# Substitutions in a minibinder against NinB protein

Target, NinB protein: MIKFNLTRMNLPLLITKLKELDFSKVWKVQVTERKPIRNLSQNDLYWAILEGISDHLGYTKDEIHELLKYKYLKYAKEVAGQPVVVVPSTSDLDTKQFAEYIENVLSFANEYGCSFQDGLPQHQAH

Starting binder: MPDELTPEFKRYVERLIARTDSTMARFAQLLIDQLAELPDPDSPEYRAMIRMLVRAAARLEAEIAQ

Predicted starting complex, target first:
């Protein structure tokens, strides 16, 4: 797999690399915007863990995300005199709270036999 | 497709769990437990977990059929 940090100045190099591909095959090309680093450290780790759980259990990352938020983050509050369960967004957590949540998510992964260094899911081996 | 965890649907899934010994069986039990804690069957979270449980049951049936 080719990973390339594209800029205006290096576009000709990417074109050269693409021309060198074996066109007897069909290739998939994906282009995504790079994001600021400080948000990537915890958030990228969380979604990487969820991808592993998702692949292991055979559910989407979003389904696993909703389940884990409910399991570990739900709380009750009163709305118009009635108790209501609220499930916050992970974006509402500060750095310490998010680290604690990630530790719970790792414990969940271990309980269901999912490890990032385990052969499962083998599709994510480098 | 059920839209809540009725006693009948719960018993059905519990019978599938009892006939299997797999990670999916343990996960199905987790979903049952979480659904019992969620008070609003119309919430998006409840409905998502019901859909997950329906799929878990289908996988357990496939495991039994093997």
């Amino acid at each position: 797999m080719i990973k390339f940090n594209l800029t205006r100045m290096n576009l000709p190099l990417l074109i050269t690399k693409l021309k060198e591909l074996d066109f007897s095959k069909v290739w998939k090309v994906q282009v995504t915007e790079r994001k600021p680093i400080r948000n990537l450290s915890q958030n990228d780790l969380y979604w990487a863990i969820l991808e592993g759980i998702s692949d292991h259990l055979g559910y989407t990352k979003d389904e696993i995300h909703e389940l884990l938020k409910y399991k570990y983050l739900k709380y009750a509050k009163e709305v118009a005199g009635q108790p209501v369960v609220v499930v916050p967004s992970t974006s509402d957590l500060d750095t310490k709270q998010f680290a604690e949540y990630i530790e719970n998510v790792l414990s969940f992964a271990n309980e269901y036999g999912c490890s990032f260094q385990d052969g499962l899911p083998q599709h994510q081996a480098h | 497709m059920p839209d809540e965890l009725t006693p009948e649907f719960k018993r059905y899934v519990e019978r599938l769990i009892a006939r299997t010994d797999s990670t999916m069986a343990r996960f199905a039990q987790l979903l049952i437990d979480q659904l019992a804690e969620l008070p609003d069957p119309d919430s998006p979270e409840y409905r998502a977990m019901i859909r997950m449980l329906v799929r878990a049951a289908a996988r357990l049936e496939a495991e039994i059929a093997q």

Nothing here was measured: all structures and effects on binding are computed predictions.

## M24E

Binder Met24, in helix 2, only grazes the target's Leu57 and Tyr59. In the computational screen, M24E is predicted to strengthen binding, and it becomes the working design.

Glu24 hydrogen-bonds to Tyr59, and binder Arg26 gains a salt bridge with target Glu111. These polar contacts probably outweigh some lost packing by binder Leu30 and Leu31.

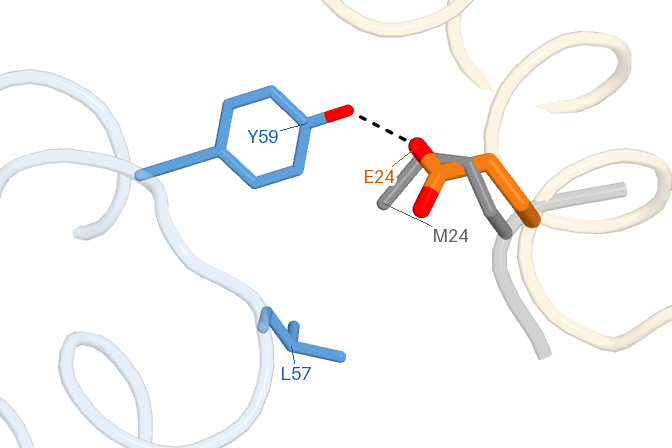
M24E beside target Leu57 and Tyr59, with the old side chain gray, the new one orange and target residues blue. Here and below, any dashes link polar atoms that lie close in one sampled model; some don't hold up in repeat predictions, and the text doesn't count them.

## P44M+A48G

In binder helix 3, Pro44 brushes target Glu66, while Ala48 rests against Glu63 and Glu66. With P44M+A48G in place, predicted binding falls.

Neither new residue keeps a steady contact, and binder Arg51 loses its salt bridge to Glu63. Glycine removes a methyl group and tends to loosen helices, but either substitution could be responsible.

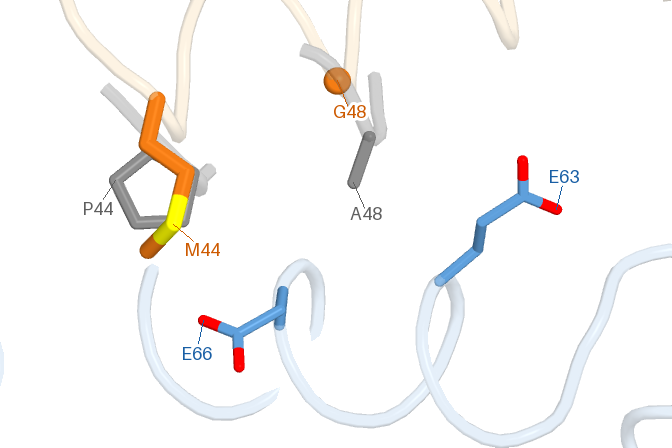
P44M and A48G with target Glu63 and Glu66.

## F27Y

Binder Phe27, in helix 2, sits among the target's Tyr59, Leu67, Phe108 and Tyr112. F27Y is modelled as a much weaker binder than the working design.

The variant cannot be placed reliably on the target. Tyrosine adds only a hydroxyl, which suggests that this largely hydrophobic pocket tolerates polar groups poorly.

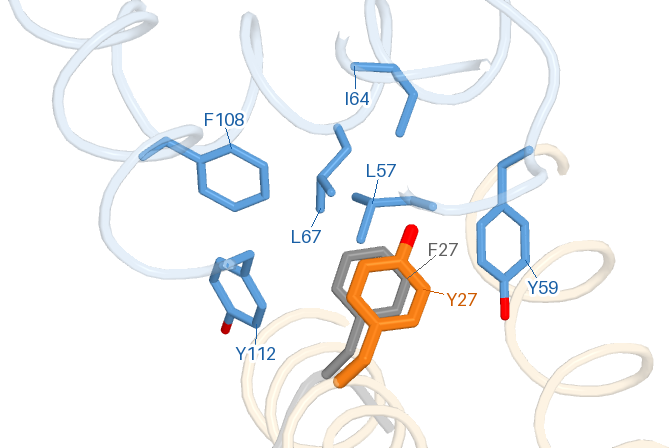
F27Y amid target Leu57, Tyr59, Ile64, Leu67, Phe108 and Tyr112.

## L31A+R51Y

Binder Leu31, in helix 2, lightly touches target Leu67, and Arg51, in helix 3, forms a salt bridge with target Glu63. The binder with L31A+R51Y is predicted to underperform the working design badly.

No dependable binding geometry emerges. The variant gives up both hydrophobic bulk and a charge pair, and their effects cannot be separated.

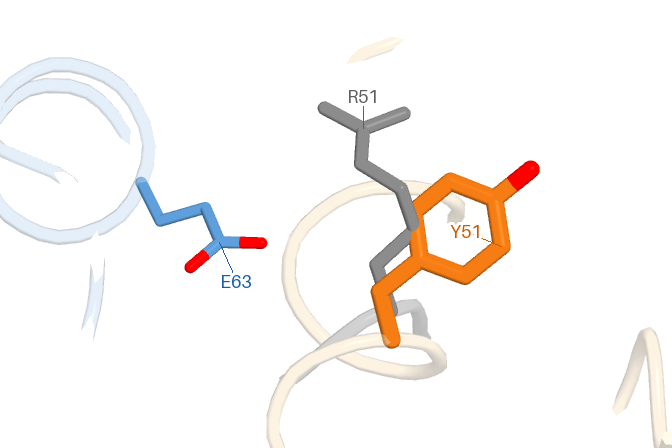
R51Y next to target Glu63.

## Q34E

Binder Gln34, in helix 2, lies against target Tyr70. For Q34E, computed binding goes up, and the substitution joins the working design.

Glu34 keeps the Tyr70 contact and adds a salt bridge to target Lys71, while binder Leu30 and Leu31 regain their lost packing. The likely benefit is a negative charge beside a lysine, with almost no change in shape.

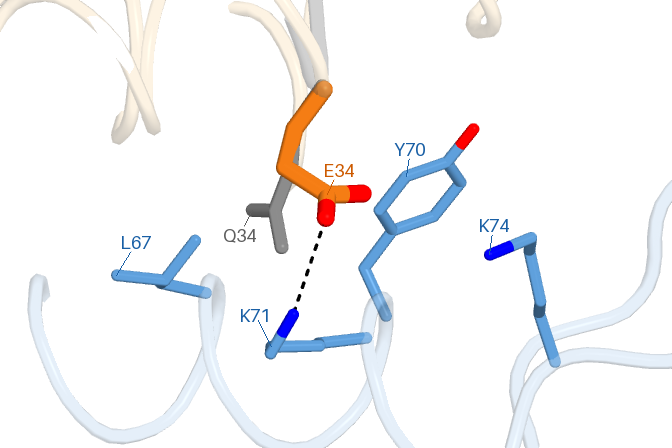
Q34E near target Leu67, Tyr70, Lys71 and Lys74, with the old binder superimposed on the new pose.

## T23V+M52W

Binder Thr23, in helix 2, contacts target Tyr112, and Met52, in helix 3, nestles against target Tyr59, Glu63 and Leu67. T23V+M52W is expected to lower affinity sharply.

The modelled complex is too uncertain to read. Valine is about the size of threonine, so the bulky, rigid tryptophan is the likelier culprit, though neither is tested alone.

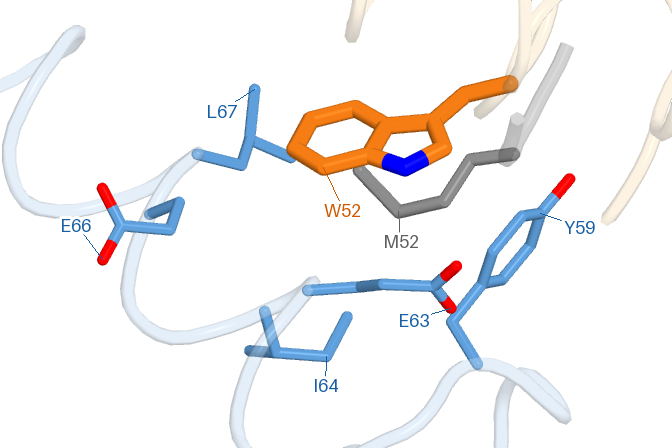
M52W among target Tyr59, Glu63, Ile64, Glu66 and Leu67.

## L30F+A48S

Binder Leu30, in helix 2, meets target Phe108 and Tyr112, while Ala48 sits against target Glu63 and Glu66. The screen predicts that L30F+A48S weakens binding.

Phe30 reaches target Leu67, Lys71 and Phe108 but leaves Tyr112, and Ser48 only skims Glu63. Binder Leu31 and Glu34 also lose packing. The larger ring may displace its neighbors, although serine could contribute too.

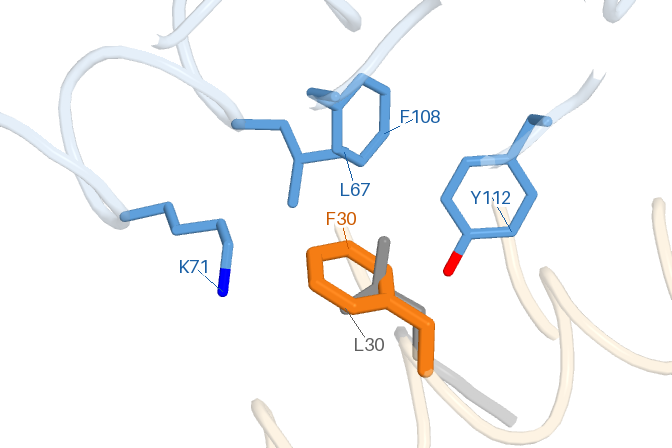
L30F with target Leu67, Lys71, Phe108 and Tyr112.

## E45V

Binder Glu45, in helix 3, touches target Tyr70 and Val87 and lies near the like-charged Glu66. With E45V in place, modelled binding drops.

Val45 removes that repulsion and contacts Glu66 and Tyr70, but it gives up Val87. Binder Ala48 also loses Glu66, and Met49 loses Tyr70. The lost packing, perhaps with valine's poor fit in helices, seems to outweigh the electrostatic relief.

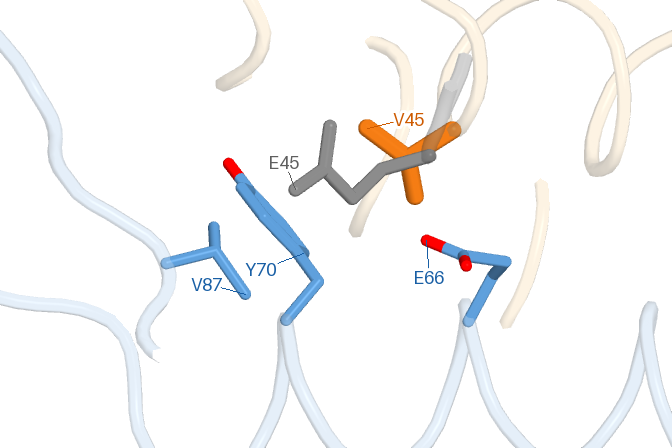
E45V beside target Glu66, Tyr70 and Val87.

## R26Y

Binder Arg26, in helix 2, hydrogen-bonds to the backbone of target Glu111 and leans on Tyr112. R26Y is predicted to be a weaker binder than the working design.

Tyr26 loses the hydrogen bond and has only marginal contact with Tyr112. A long, positive side chain probably suits this acidic spot better than a ring.

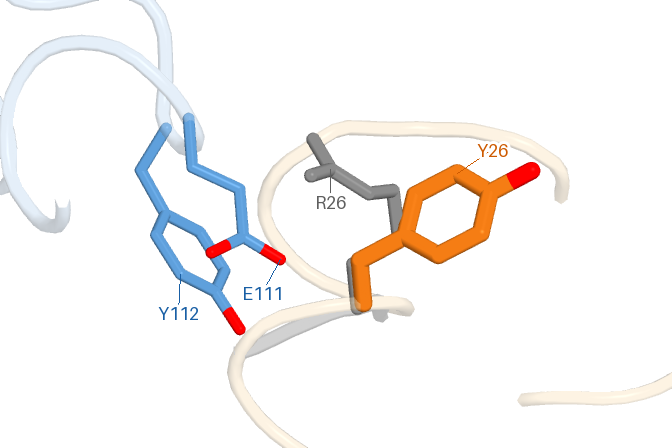
R26Y with target Glu111 and Tyr112.

## A56V

Binder Ala56, in helix 3, shares a backbone hydrogen bond with target Tyr59. In the predictions, the binder with A56V falls far behind the working design.

Val56 hardly meets Tyr59, binder Glu24 loses both its hydrogen bond and its packing there, and Phe27 loses target Leu57. A larger side chain apparently disturbs the fit around the tyrosine.

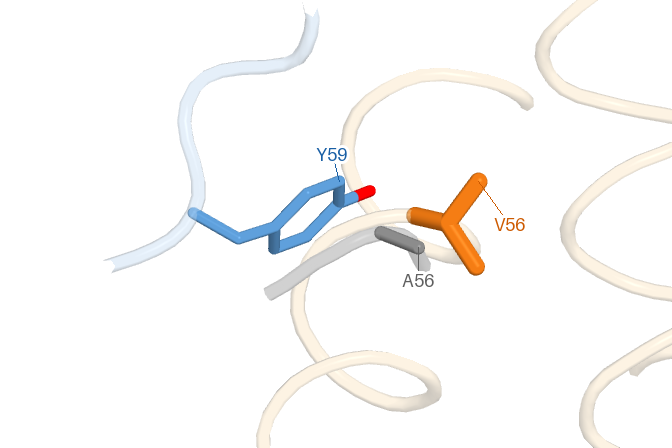
A56V next to target Tyr59.

## T23I+L38Q

Binder Thr23 contacts target Tyr112, and Leu38, in the loop after helix 2, lies against target Tyr70. For T23I+L38Q, predicted binding goes up, and both substitutions enter the working design.

Ile23 keeps the Tyr112 contact, while Gln38 only brushes Tyr70. Binder Glu34 gains a second salt bridge, to target Lys74, and Arg26 comes off Tyr112. The extra charge pair or isoleucine's greater hydrophobic surface may help, but neither substitution can be credited alone.

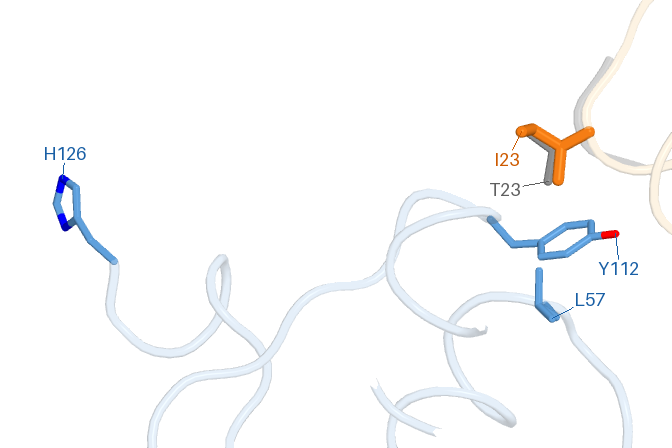
T23I near target Leu57, Tyr112 and His126.

## L31F+E34M

Binder Leu31 rests on target Leu67, while Glu34 lies along target Tyr70 and Lys71 and forms salt bridges with Lys71 and Lys74. L31F+E34M is expected to reduce affinity greatly.

The variant has no trustworthy placement on the target. Methionine cannot form either salt bridge, and phenylalanine may crowd Leu67, so either or both could be at fault.

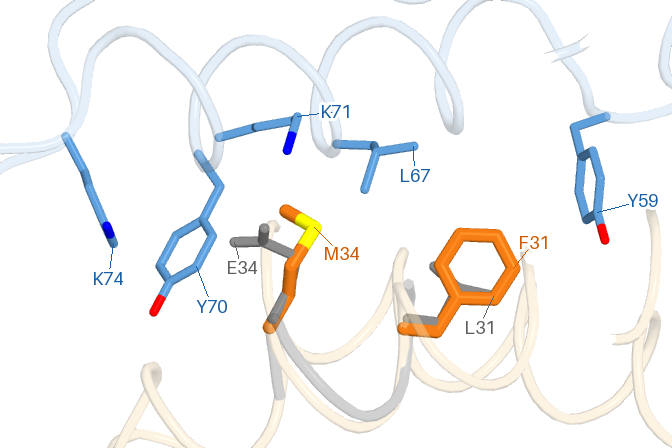
L31F and E34M with target Tyr59, Leu67, Tyr70, Lys71 and Lys74.

## A56L

In the working design, binder Ala56 now makes only slight contact with target Tyr59. A56L is predicted to weaken binding severely.

Leu56 touches Tyr59 just as faintly. Despite some new contacts elsewhere, binder Glu24 again loses its hold on Tyr59, and Arg59 loses its hydrogen bond to the backbone of target Gly58. Leucine, unlike valine, favors helices, so size is the likely shared problem.

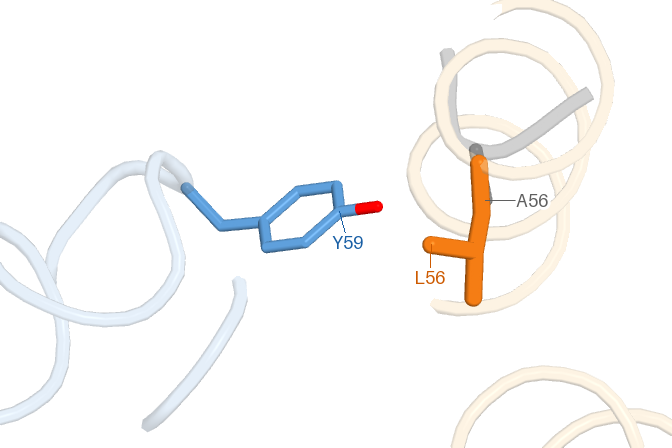
A56L next to target Tyr59.

## L30V

Binder Leu30 now spans target Lys71, Phe108 and Tyr112. With L30V in place, computed binding falls steeply.

Val30 loses Phe108 and scarcely reaches the other two, so it is probably too short for this site. Together with the Phe30 variant, this suggests that leucine's particular shape matters, beyond being hydrophobic.

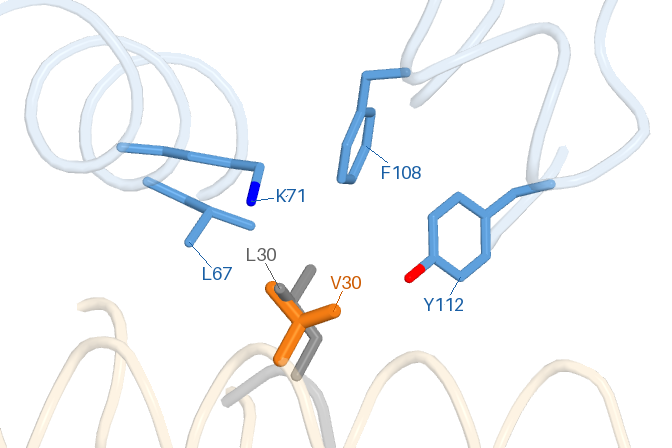
L30V with target Leu67, Lys71, Phe108 and Tyr112.

## F27E

Binder Phe27 fills the pocket lined by target Leu57, Tyr59, Leu67, Phe108 and Tyr112. F27E is modelled as a far weaker binder than the working design.

Glu27 still touches both tyrosines and hydrogen-bonds to Tyr59, but it loses the two leucines and Phe108. Binder Glu24 meanwhile loses Tyr59, and Glu34 loses Lys74. As with F27Y, a polar group seems to be a poor trade for a nonpolar ring.

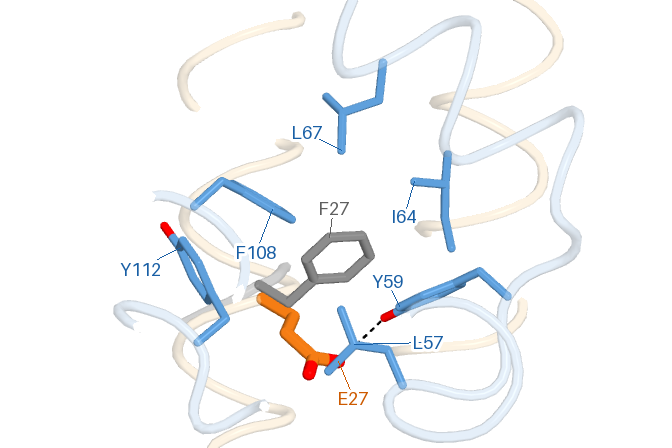
F27E amid target Leu57, Tyr59, Ile64, Leu67, Phe108 and Tyr112.

## R59T

Binder Arg59, in helix 3, lies against target Gly58 and hydrogen-bonds to the backbone of Leu57 and Gly58. The binder with R59T is predicted to trail the working design by a wide margin.

Thr59 makes no lasting target contact. It is presumably too short to reach the backbone carbonyls, which suit arginine's hydrogen-bond donors.

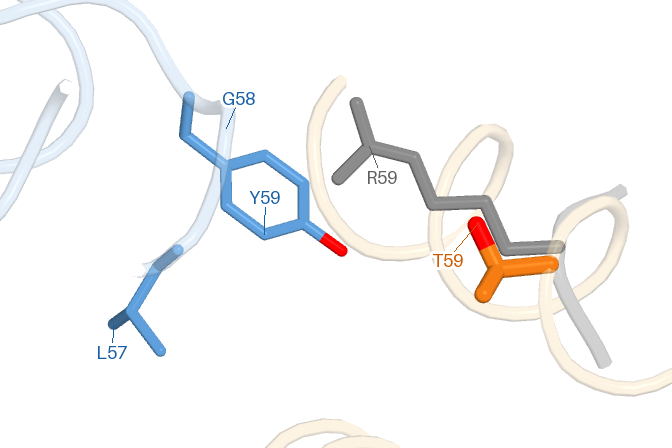
R59T near target Leu57, Gly58 and Tyr59.

## The final design

The best design overall carries T23I+M24E+Q34E+L38Q. It is predicted to bind far better than the starting binder, with a confidently modelled interface.

Final binder: MPDELTPEFKRYVERLIARTDSIEARFAQLLIDELAEQPDPDSPEYRAMIRMLVRAAARLEAEIAQ

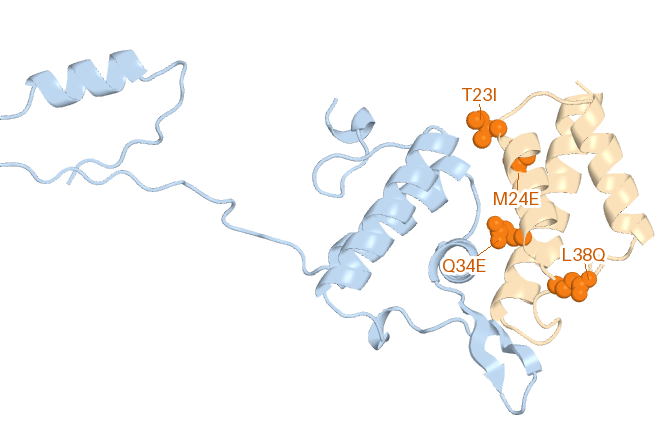
The whole final complex, with the target pale blue, the binder pale orange and the side chains that differ from the start as orange spheres.

## What the predictions favor against NinB

The predictions favor a hydrophobic center, with binder Phe27 among target Leu57, Tyr59, Leu67, Phe108 and Tyr112, and Leu30 alongside it. Binder Leu31, Met49 and Met52 cover target Leu67, and Ile23 meets Tyr112, although none of these is tested alone.

Around that center, they favor matched polar partners. Binder position 24 suits a glutamate that hydrogen-bonds to target Tyr59, and position 34 a glutamate facing target Lys71 and Lys74. Arginine suits position 26, by target Glu111, and position 59, by the backbone of target Leu57 and Gly58. Binder Arg51 pairs with target Glu63, though its individual value is unresolved.

In the binder, the predictions argue against polar groups at position 27, a shorter side chain at 30, enlarging Ala56, and shortening Arg59. Tryptophan at 52 and replacements for Ala48 are suspect, on evidence from paired substitutions only. Even Glu45, despite a like charge nearby, is favored over valine, so removing an apparent repulsion may not pay if packing goes with it.